Engineer: How does a nanobody grip a surface where acidic side chains, which favor water or a countercharge, lie among hydrophobic ones that favor burial? That is the problem posed by this site on a bacterial protein of the polyketide cyclase/dehydrase and lipid transport family.

The target sequence is: MSCYNSVIVPAAIDDVWNEIRNFHRLDWGRPFITSVKAVGGLPGDCVGAKRVLNGAFEETLLDLDDANYSMQYSIDDGPEPVSQSSVSNYLGQIQLLPVTSDNTTFAQWMSEYTADDPQLVADFCNPIYAALLEALRDHFTAA

The starting nanobody is: DVQLQASGGGSVQAGGSLRLSCVASQNGLGNWAMGWYRQVPGSQRERVALILRSRIRYAGSVEGRFTISRDNAKNSIYLQMNNLKPEDSAVYYCRAASIRDYWGQGTQVTVSS

The two are predicted to dock like this:
């Protein structure tokens, strides 16, 4: 089962990537992200870096591909329905692509997972990803 | 911040019923996962019931006896608990979760033999 959300960000891809590539920095996620706690001592650009978002979502950076503007991570635990007892192998990916005609960025947020109720997970996660992508767009719009 | 206020707990004989209520301090939570959890001292909180939009999940131990419902106009969720058993005795908490995660104060349910 999977989630998919996308947005156009009115900024050049390198500017958007530089803003999001640090796993421990989600200033662009306000007002939805109110705290980010780095766990385990690794920098936010190192595979294996761990974070806790809003005291509830525990995540690990699995891949950071600067050449292709791609970040993959896992949700290791979270509130129901994305708790470690309700989902397994929850993988998230952010992928940026350039929109060359106007020098903007197409941002995608994807996930895949196994769950007892896959649609319940999708109904929970898709609005969150949509809100965070809206925050990313607004971050570059308001600046 | 969202404040959640749980009420409706109390003491009841086995086989009895109680109805719990949880009121949120703000509207707009229609797309949030809302639910009831319970905890006995020394144990972790366990999920009892969860509602997100039209989808509902119950713990196996309460299915068929408990019913969760939501009234978005009143920013409230409810738990109708029927055919109560002594093992249902616990502090019951309501929770609202999306990207942010809020817990209400507990309400004690005590079921005597």
């Amino acid at each position: 089962m999977s989630c998919y959300n996308s947005v156009i960000v009115p900024a050049a891809i390198d500017d958007v990537w530089n803003e999001i590539r640090n796993f421990h920095r989600l200033d662009w996620g306000r007002p939805f992200i109110t705290s980010v706690k780095a766990v385990g001592g690794l920098p936010g650009d190192c595979v294996g870096a761990k974070r806790v978002l809003n005291g509830a979502f525990e995540e690990t950076l699995l891949d950071l591909d600067d050449a292709n503007y791609s970040m993959q991570y896992s949700i290791d635990d979270g509130p129901e329905p994305v708790s470690q007892s309700s989902v397994s192998n929850y993988l998230g990916q952010i992928q940026l692509l350039p929109v060359t005609s106007d020098n903007t960025t197409f941002a995608q947020w994807m996930s895949e997972y196994t769950a007892d109720d896959p649609q319940l997970v999708a109904d929970f996660c898709n609005p969150i990803y949509a809100a965070l992508l809206e925050a990313l767009r607004d971050h570059f719009t308001a600046a | 911040d969202v404040q959640l206020q749980a009420s409706g707990g109390g003491s009841v004989q086995a086989g009895g019923s109680l109805r719990l209520s949880c009121v949120a301090s703000q509207n707009g939570l229609g797309n949030w996962a809302m639910g009831w959890y319970r905890q006995v001292p020394g144990s972790q909180r366990e999920r009892v019931a969860l509602i997100l939009r039209s989808r509902i999940r119950y713990a196996g131990s309460v299915e068929g006896r408990f019913t969760i419902s939501r009234d978005n106009a009143k920013n409230s969720i409810y738990l109708q608990m029927n055919n109560l058993k002594p093992e249902d005795s616990a502090v019951y908490y309501c929770r609202a979760a999306s990207i942010r995660d809020y817990w209400g104060q507990g309400t004690q349910v005590t079921v005597s033999s």

Analyst: All the structures and binding effects we discuss are computed, not measured. Numbering runs sequentially along each chain, with no antibody scheme. Each variant is compared with the working design, the best so far.

Engineer: What is the binding consequence of Arg57→Asn, in the binder's CDR2?

Analyst: Reduced binding is predicted. Arg57 lies against the target's Asp117 and forms a salt bridge with it, whereas the shorter, neutral asparagine hardly reaches it. The bridge from binder Arg47 to target Glu80 also disappears. Charge and reach both seem useful, so Arg57 stays.

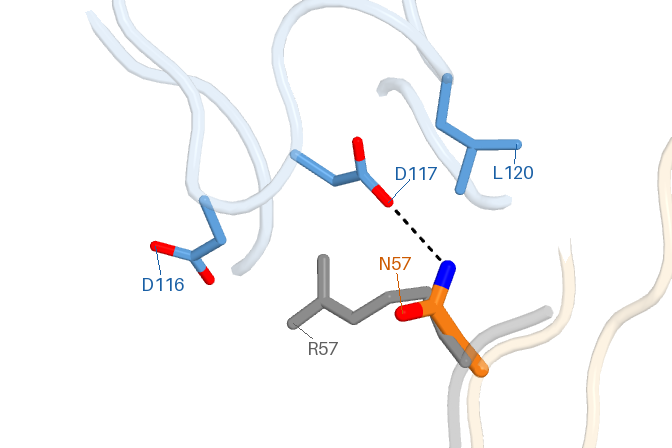
Arg57→Asn near target Asp116, Asp117 and Leu120, with the old side chain gray, the new one orange and target residues blue. The close-ups each come from a single predicted structure, whose polar contacts are dashed; only those that persist from model to model count as bonds in the text.

Engineer: Is the interaction likely to be reinforced by Leu50→Ser, also in CDR2?

Analyst: No, it is predicted to be severely undermined. Leu50 rests against the target's Glu80, and the serine variant has no reliable placement. Glutamate has a nonpolar stem, which leucine plausibly covers better than a small polar residue can.

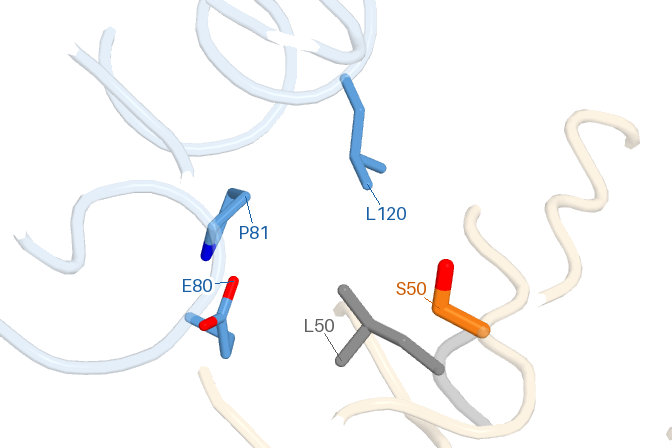
Leu50→Ser with target Glu80, Pro81 and Leu120.

Engineer: Does Ala33→Arg, in CDR1, make the association less stable?

Analyst: Yes, much less stable in the prediction. Ala33 sits against Phe124 on a target helix, while the arginine variant cannot be positioned with confidence. A long, charged chain probably does not fit where a methyl group meets that ring.

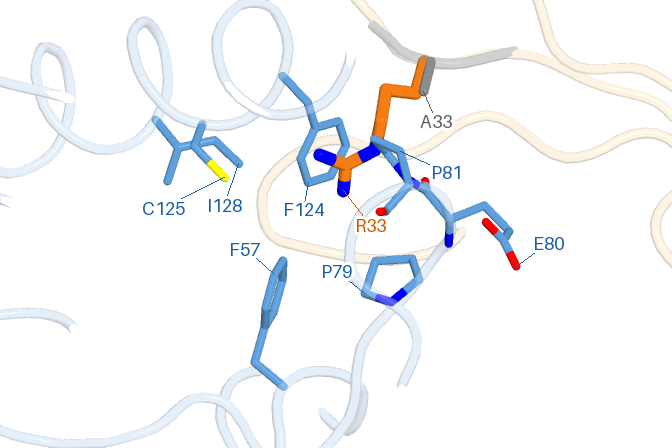
Ala33→Arg laid onto the earlier design's pose, with target residues including Phe57, Pro79, Glu80 and Phe124.

Engineer: Is Arg95→Lys, in CDR3, a gain-of-affinity substitution?

Analyst: No, it sharply reduces predicted affinity. Arg95 packs against the target's Pro79, and lysine leaves the binding geometry uncertain. Both are positive, so the difference may lie in arginine's length and flat guanidinium group.

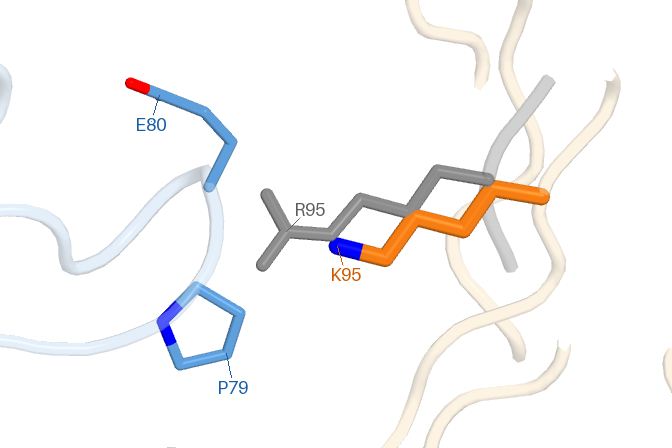
Arg95→Lys beside target Pro79 and Glu80.

Engineer: How does Ile99→Leu, further along CDR3, look for binding?

Analyst: Poor; modelled binding deteriorates. Ile99 nestles among the target's Phe32, Ile33, Phe57 and Ile128, and its backbone hydrogen-bonds to target Asn54. The leucine variant yields no trustworthy arrangement to compare. The two are isomers, so where the chain branches may matter.

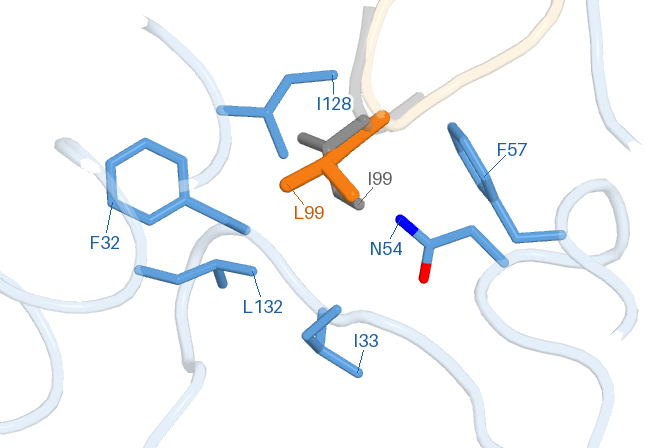
Ile99→Leu among target Phe32, Ile33, Asn54, Phe57, Ile128 and Leu132.

Engineer: What does the neighboring Ser98→Met do to binding?

Analyst: The prediction is greatly reduced binding. Ser98 only grazes the target's Phe57, Pro79, Phe124 and Ile128, and with methionine no convincing complex emerges. Light contact need not mean spare room, and the longer chain may crowd the loop. The starting sequence remains the working design.

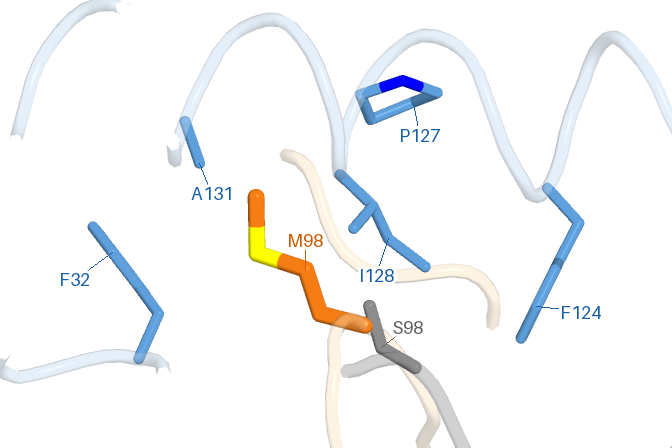
Ser98→Met near target Phe32, Phe124, Pro127, Ile128 and Ala131.

Engineer: Is Arg100→Phe, in CDR3, likely to reinforce the interaction?

Analyst: Yes, the prediction is that it does. Arg100 hydrogen-bonds to the backbone of the target's Pro31. Phenylalanine gives that up and lies against target Phe32, Thr34 and Asn54. Covering these loop residues with a nonpolar ring appears to be worth more than the hydrogen bond. Phe100 joins the working design.

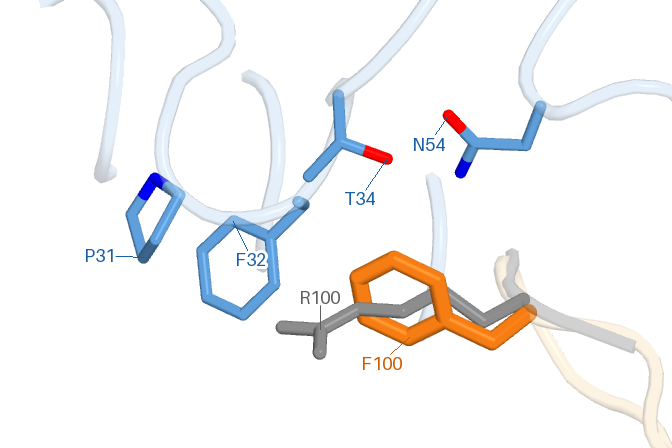
Arg100→Phe with target Pro31, Phe32, Thr34 and Asn54.

Engineer: Does Ser54→Glu, in the binder's CDR2, make the association less stable?

Analyst: No, the modelled association becomes more stable. Neither serine nor glutamate keeps a steady contact with the target, so the contacts do not explain it. An indirect effect on this arginine-rich loop is conceivable, but that is a guess. The working design now carries Glu54 and Phe100.

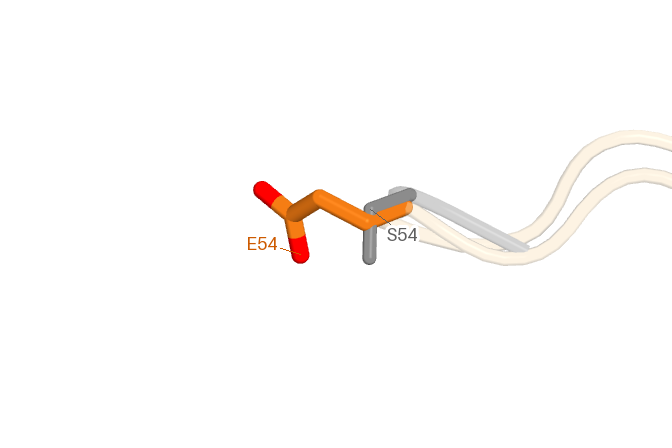
Ser54→Glu, with no target residue close enough to be drawn.

Engineer: Does Arg95→Trp bring a gain in affinity?

Analyst: No, computed affinity falls steeply. Tryptophan packs on the target's Glu80 in place of Pro79. The binder's Tyr37 and Leu50 both lose Glu80, Leu50 now meets target Leu120, and binder Asp101 leaves target Ala56. The bulky ring seems to disturb the surrounding fit. Taken with lysine, this suggests that neither charge nor a flat group alone replaces arginine.

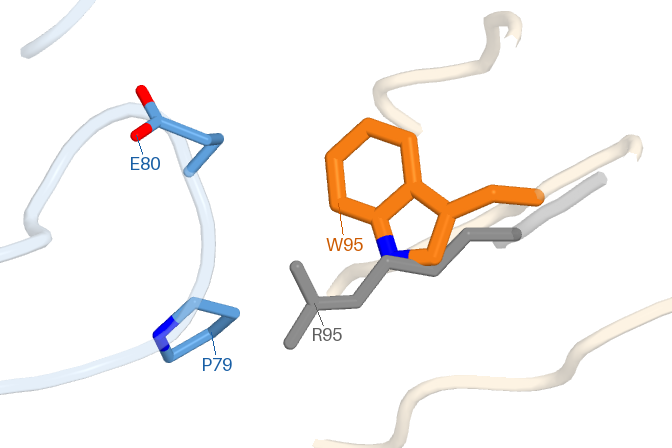
Arg95→Trp beside target Pro79 and Glu80.

Engineer: How does Ala33→Gly look?

Analyst: Very poor; predicted binding deteriorates badly. Without alanine's methyl group, the contact with target Phe124 all but vanishes, and glycine may also loosen the backbone. Since arginine fares badly too, the position seems to need a side chain, but a small one.

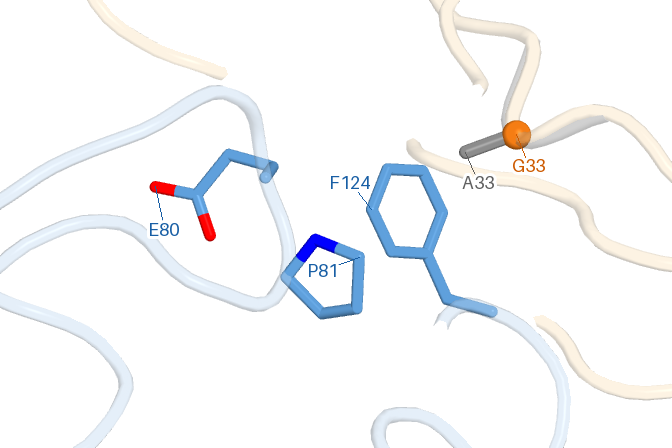
Ala33→Gly with target Glu80, Pro81 and Phe124.

Engineer: What is the consequence of Arg57→Tyr for binding?

Analyst: A large reduction is expected. Tyrosine cannot reproduce the salt bridge to target Asp117, and the model settles on no dependable orientation. Both a small and a large neutral replacement fall short, which points to the positive charge.

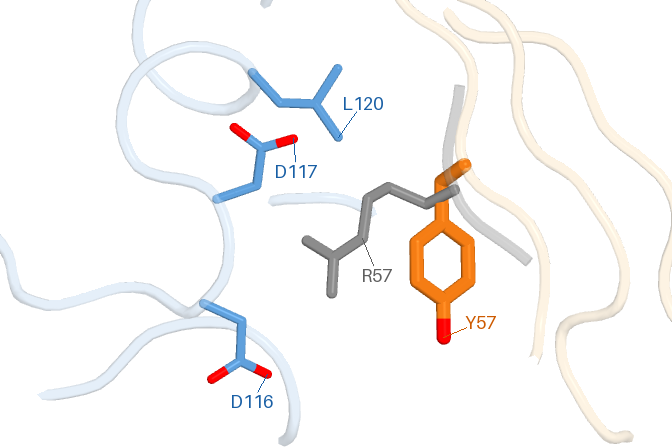
Arg57→Tyr near target Asp116, Asp117 and Leu120.

Engineer: Is the interaction likely to be strengthened by Arg55→Tyr, in the same loop?

Analyst: No, it is heavily undermined in the prediction. Arg55 bridges to the target's Asp117 while lying along Gln119 and Leu120. Tyrosine keeps that packing and adds packing and a hydrogen bond with target Asp123, but the salt bridge goes. Binder Glu54 also comes close to the like-charged Asp123, and binder Tyr37 and Leu50 lose target Glu80. The new contacts apparently cannot offset all that.

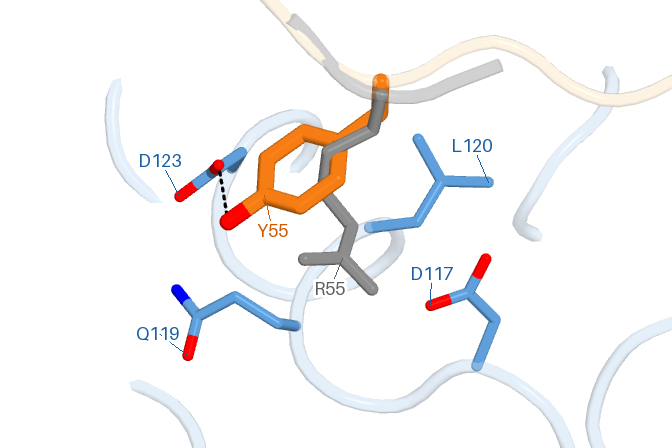
Arg55→Tyr with target Asp117, Gln119, Leu120 and Asp123.

Engineer: Does Phe100→Tyr destabilize the association?

Analyst: Yes, the computed association becomes less stable. Tyrosine hydrogen-bonds to the backbone of target Pro31 and Phe32 and still touches target Asn54, but phenylalanine's packing on Phe32 and Thr34 is gone. Binder Asp101 also loses target Ala56. As with arginine here, backbone hydrogen bonding seems a poor exchange for nonpolar contact, so Phe100 stays.

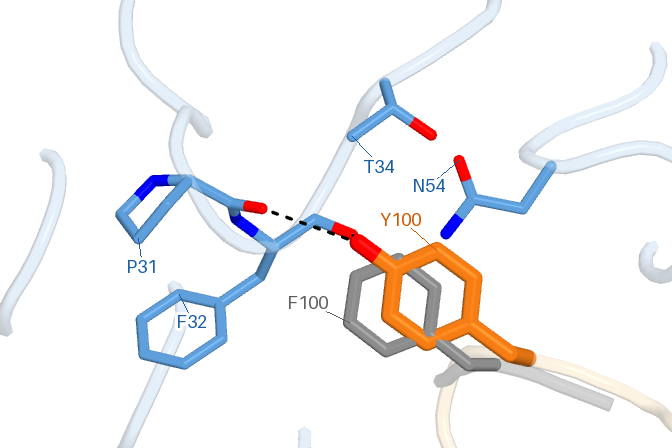
Phe100→Tyr with target Pro31, Phe32, Thr34 and Asn54.

Engineer: Is Arg55→Ser a gain-of-affinity substitution?

Analyst: No, it cuts predicted affinity substantially. Serine loses the bridge to target Asp117 and the packing along the helix, merely brushing Leu120 and Asp123. Binder Tyr37 and Leu50 again lose target Glu80, and binder Asp101 loses target Ala56. Both replacements remove the bridge and disturb contacts elsewhere, so Arg55 may help seat the whole nanobody.

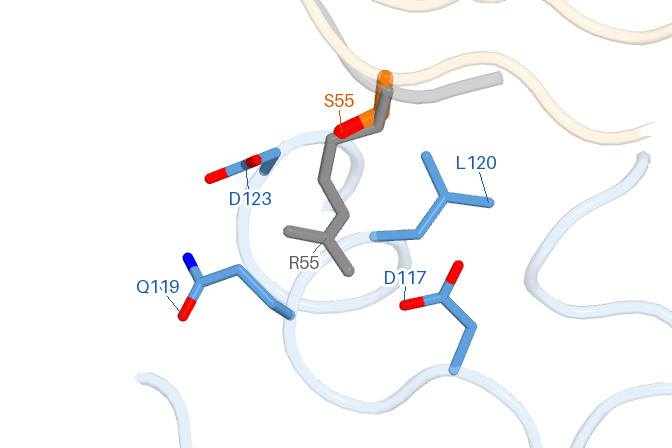
Arg55→Ser with target Asp117, Gln119, Leu120 and Asp123.

Engineer: How does Ile99→Leu look with Glu54 and Phe100 in place?

Analyst: Poor again; modelled binding weakens. Leucine keeps the backbone hydrogen bond to target Asn54 and the packing on Phe32 and Ile128. It reaches target Leu132 but gives up Ile33 and Phe57, while binder Asp101 loses target Ala56. Isoleucine's shape appears to suit this hydrophobic cluster better in both backgrounds, and it is retained.

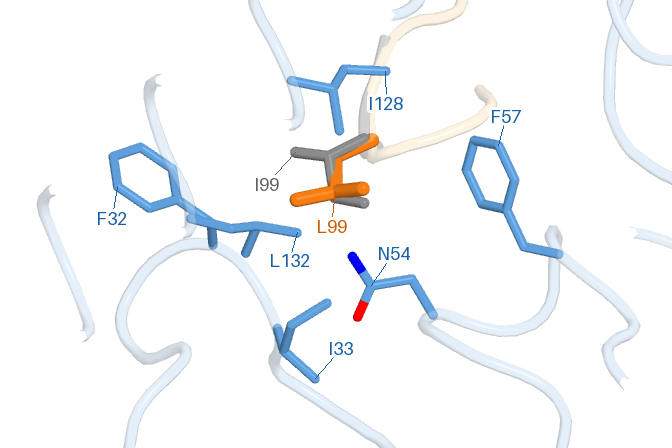
Ile99→Leu in the updated working design, among target Phe32, Ile33, Asn54, Phe57, Ile128 and Leu132.

Engineer: Which design comes out best overall?

Analyst: The one carrying Ser54→Glu/Arg100→Phe. It is predicted to bind far better than the start, with a confidently modelled interface, although the starting salt bridge from binder Arg53 to target Asp123 no longer appears.

Its sequence is: DVQLQASGGGSVQAGGSLRLSCVASQNGLGNWAMGWYRQVPGSQRERVALILRERIRYAGSVEGRFTISRDNAKNSIYLQMNNLKPEDSAVYYCRAASIFDYWGQGTQVTVSS

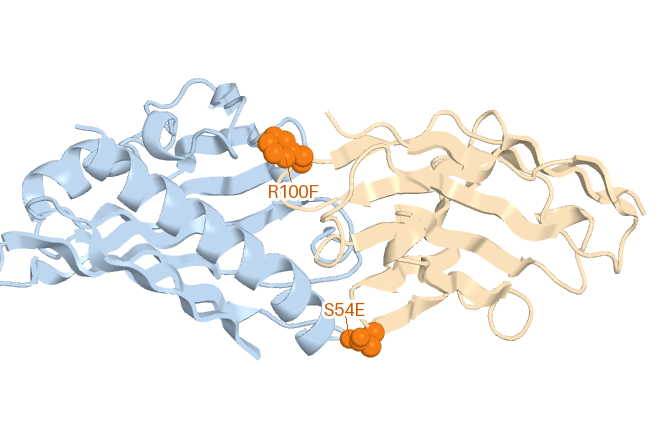
The whole final complex, with the target pale blue, the binder pale orange and the side chains that differ from the start as orange spheres.

Engineer: So what does this target want from a binder?

Analyst: The predictions favor arginines at binder positions 55 and 57, paired with target Asp117, and another at 95 against target Pro79. Target Glu80 is held by the binder's Leu50 and framework residues Tyr37 and Arg47, though only Leu50 is varied here. On the hydrophobic side, they favor the binder's small Ala33 against target Phe124, its β-branched Ile99 in the cluster around target Phe32 and Phe57, and its nonpolar Phe100 over target Phe32 and Thr34. Glutamate is preferred to serine at binder position 54, for reasons that remain unclear.

They argue against neutralizing either partner of Asp117, shrinking Leu50 to a polar residue, adding bulk at binder positions 33 or 98, removing the methyl at 33, and trading the packing at 100 for hydrogen bonds. Even conservative swaps, such as lysine at 95 or leucine at 99, carry a predicted cost.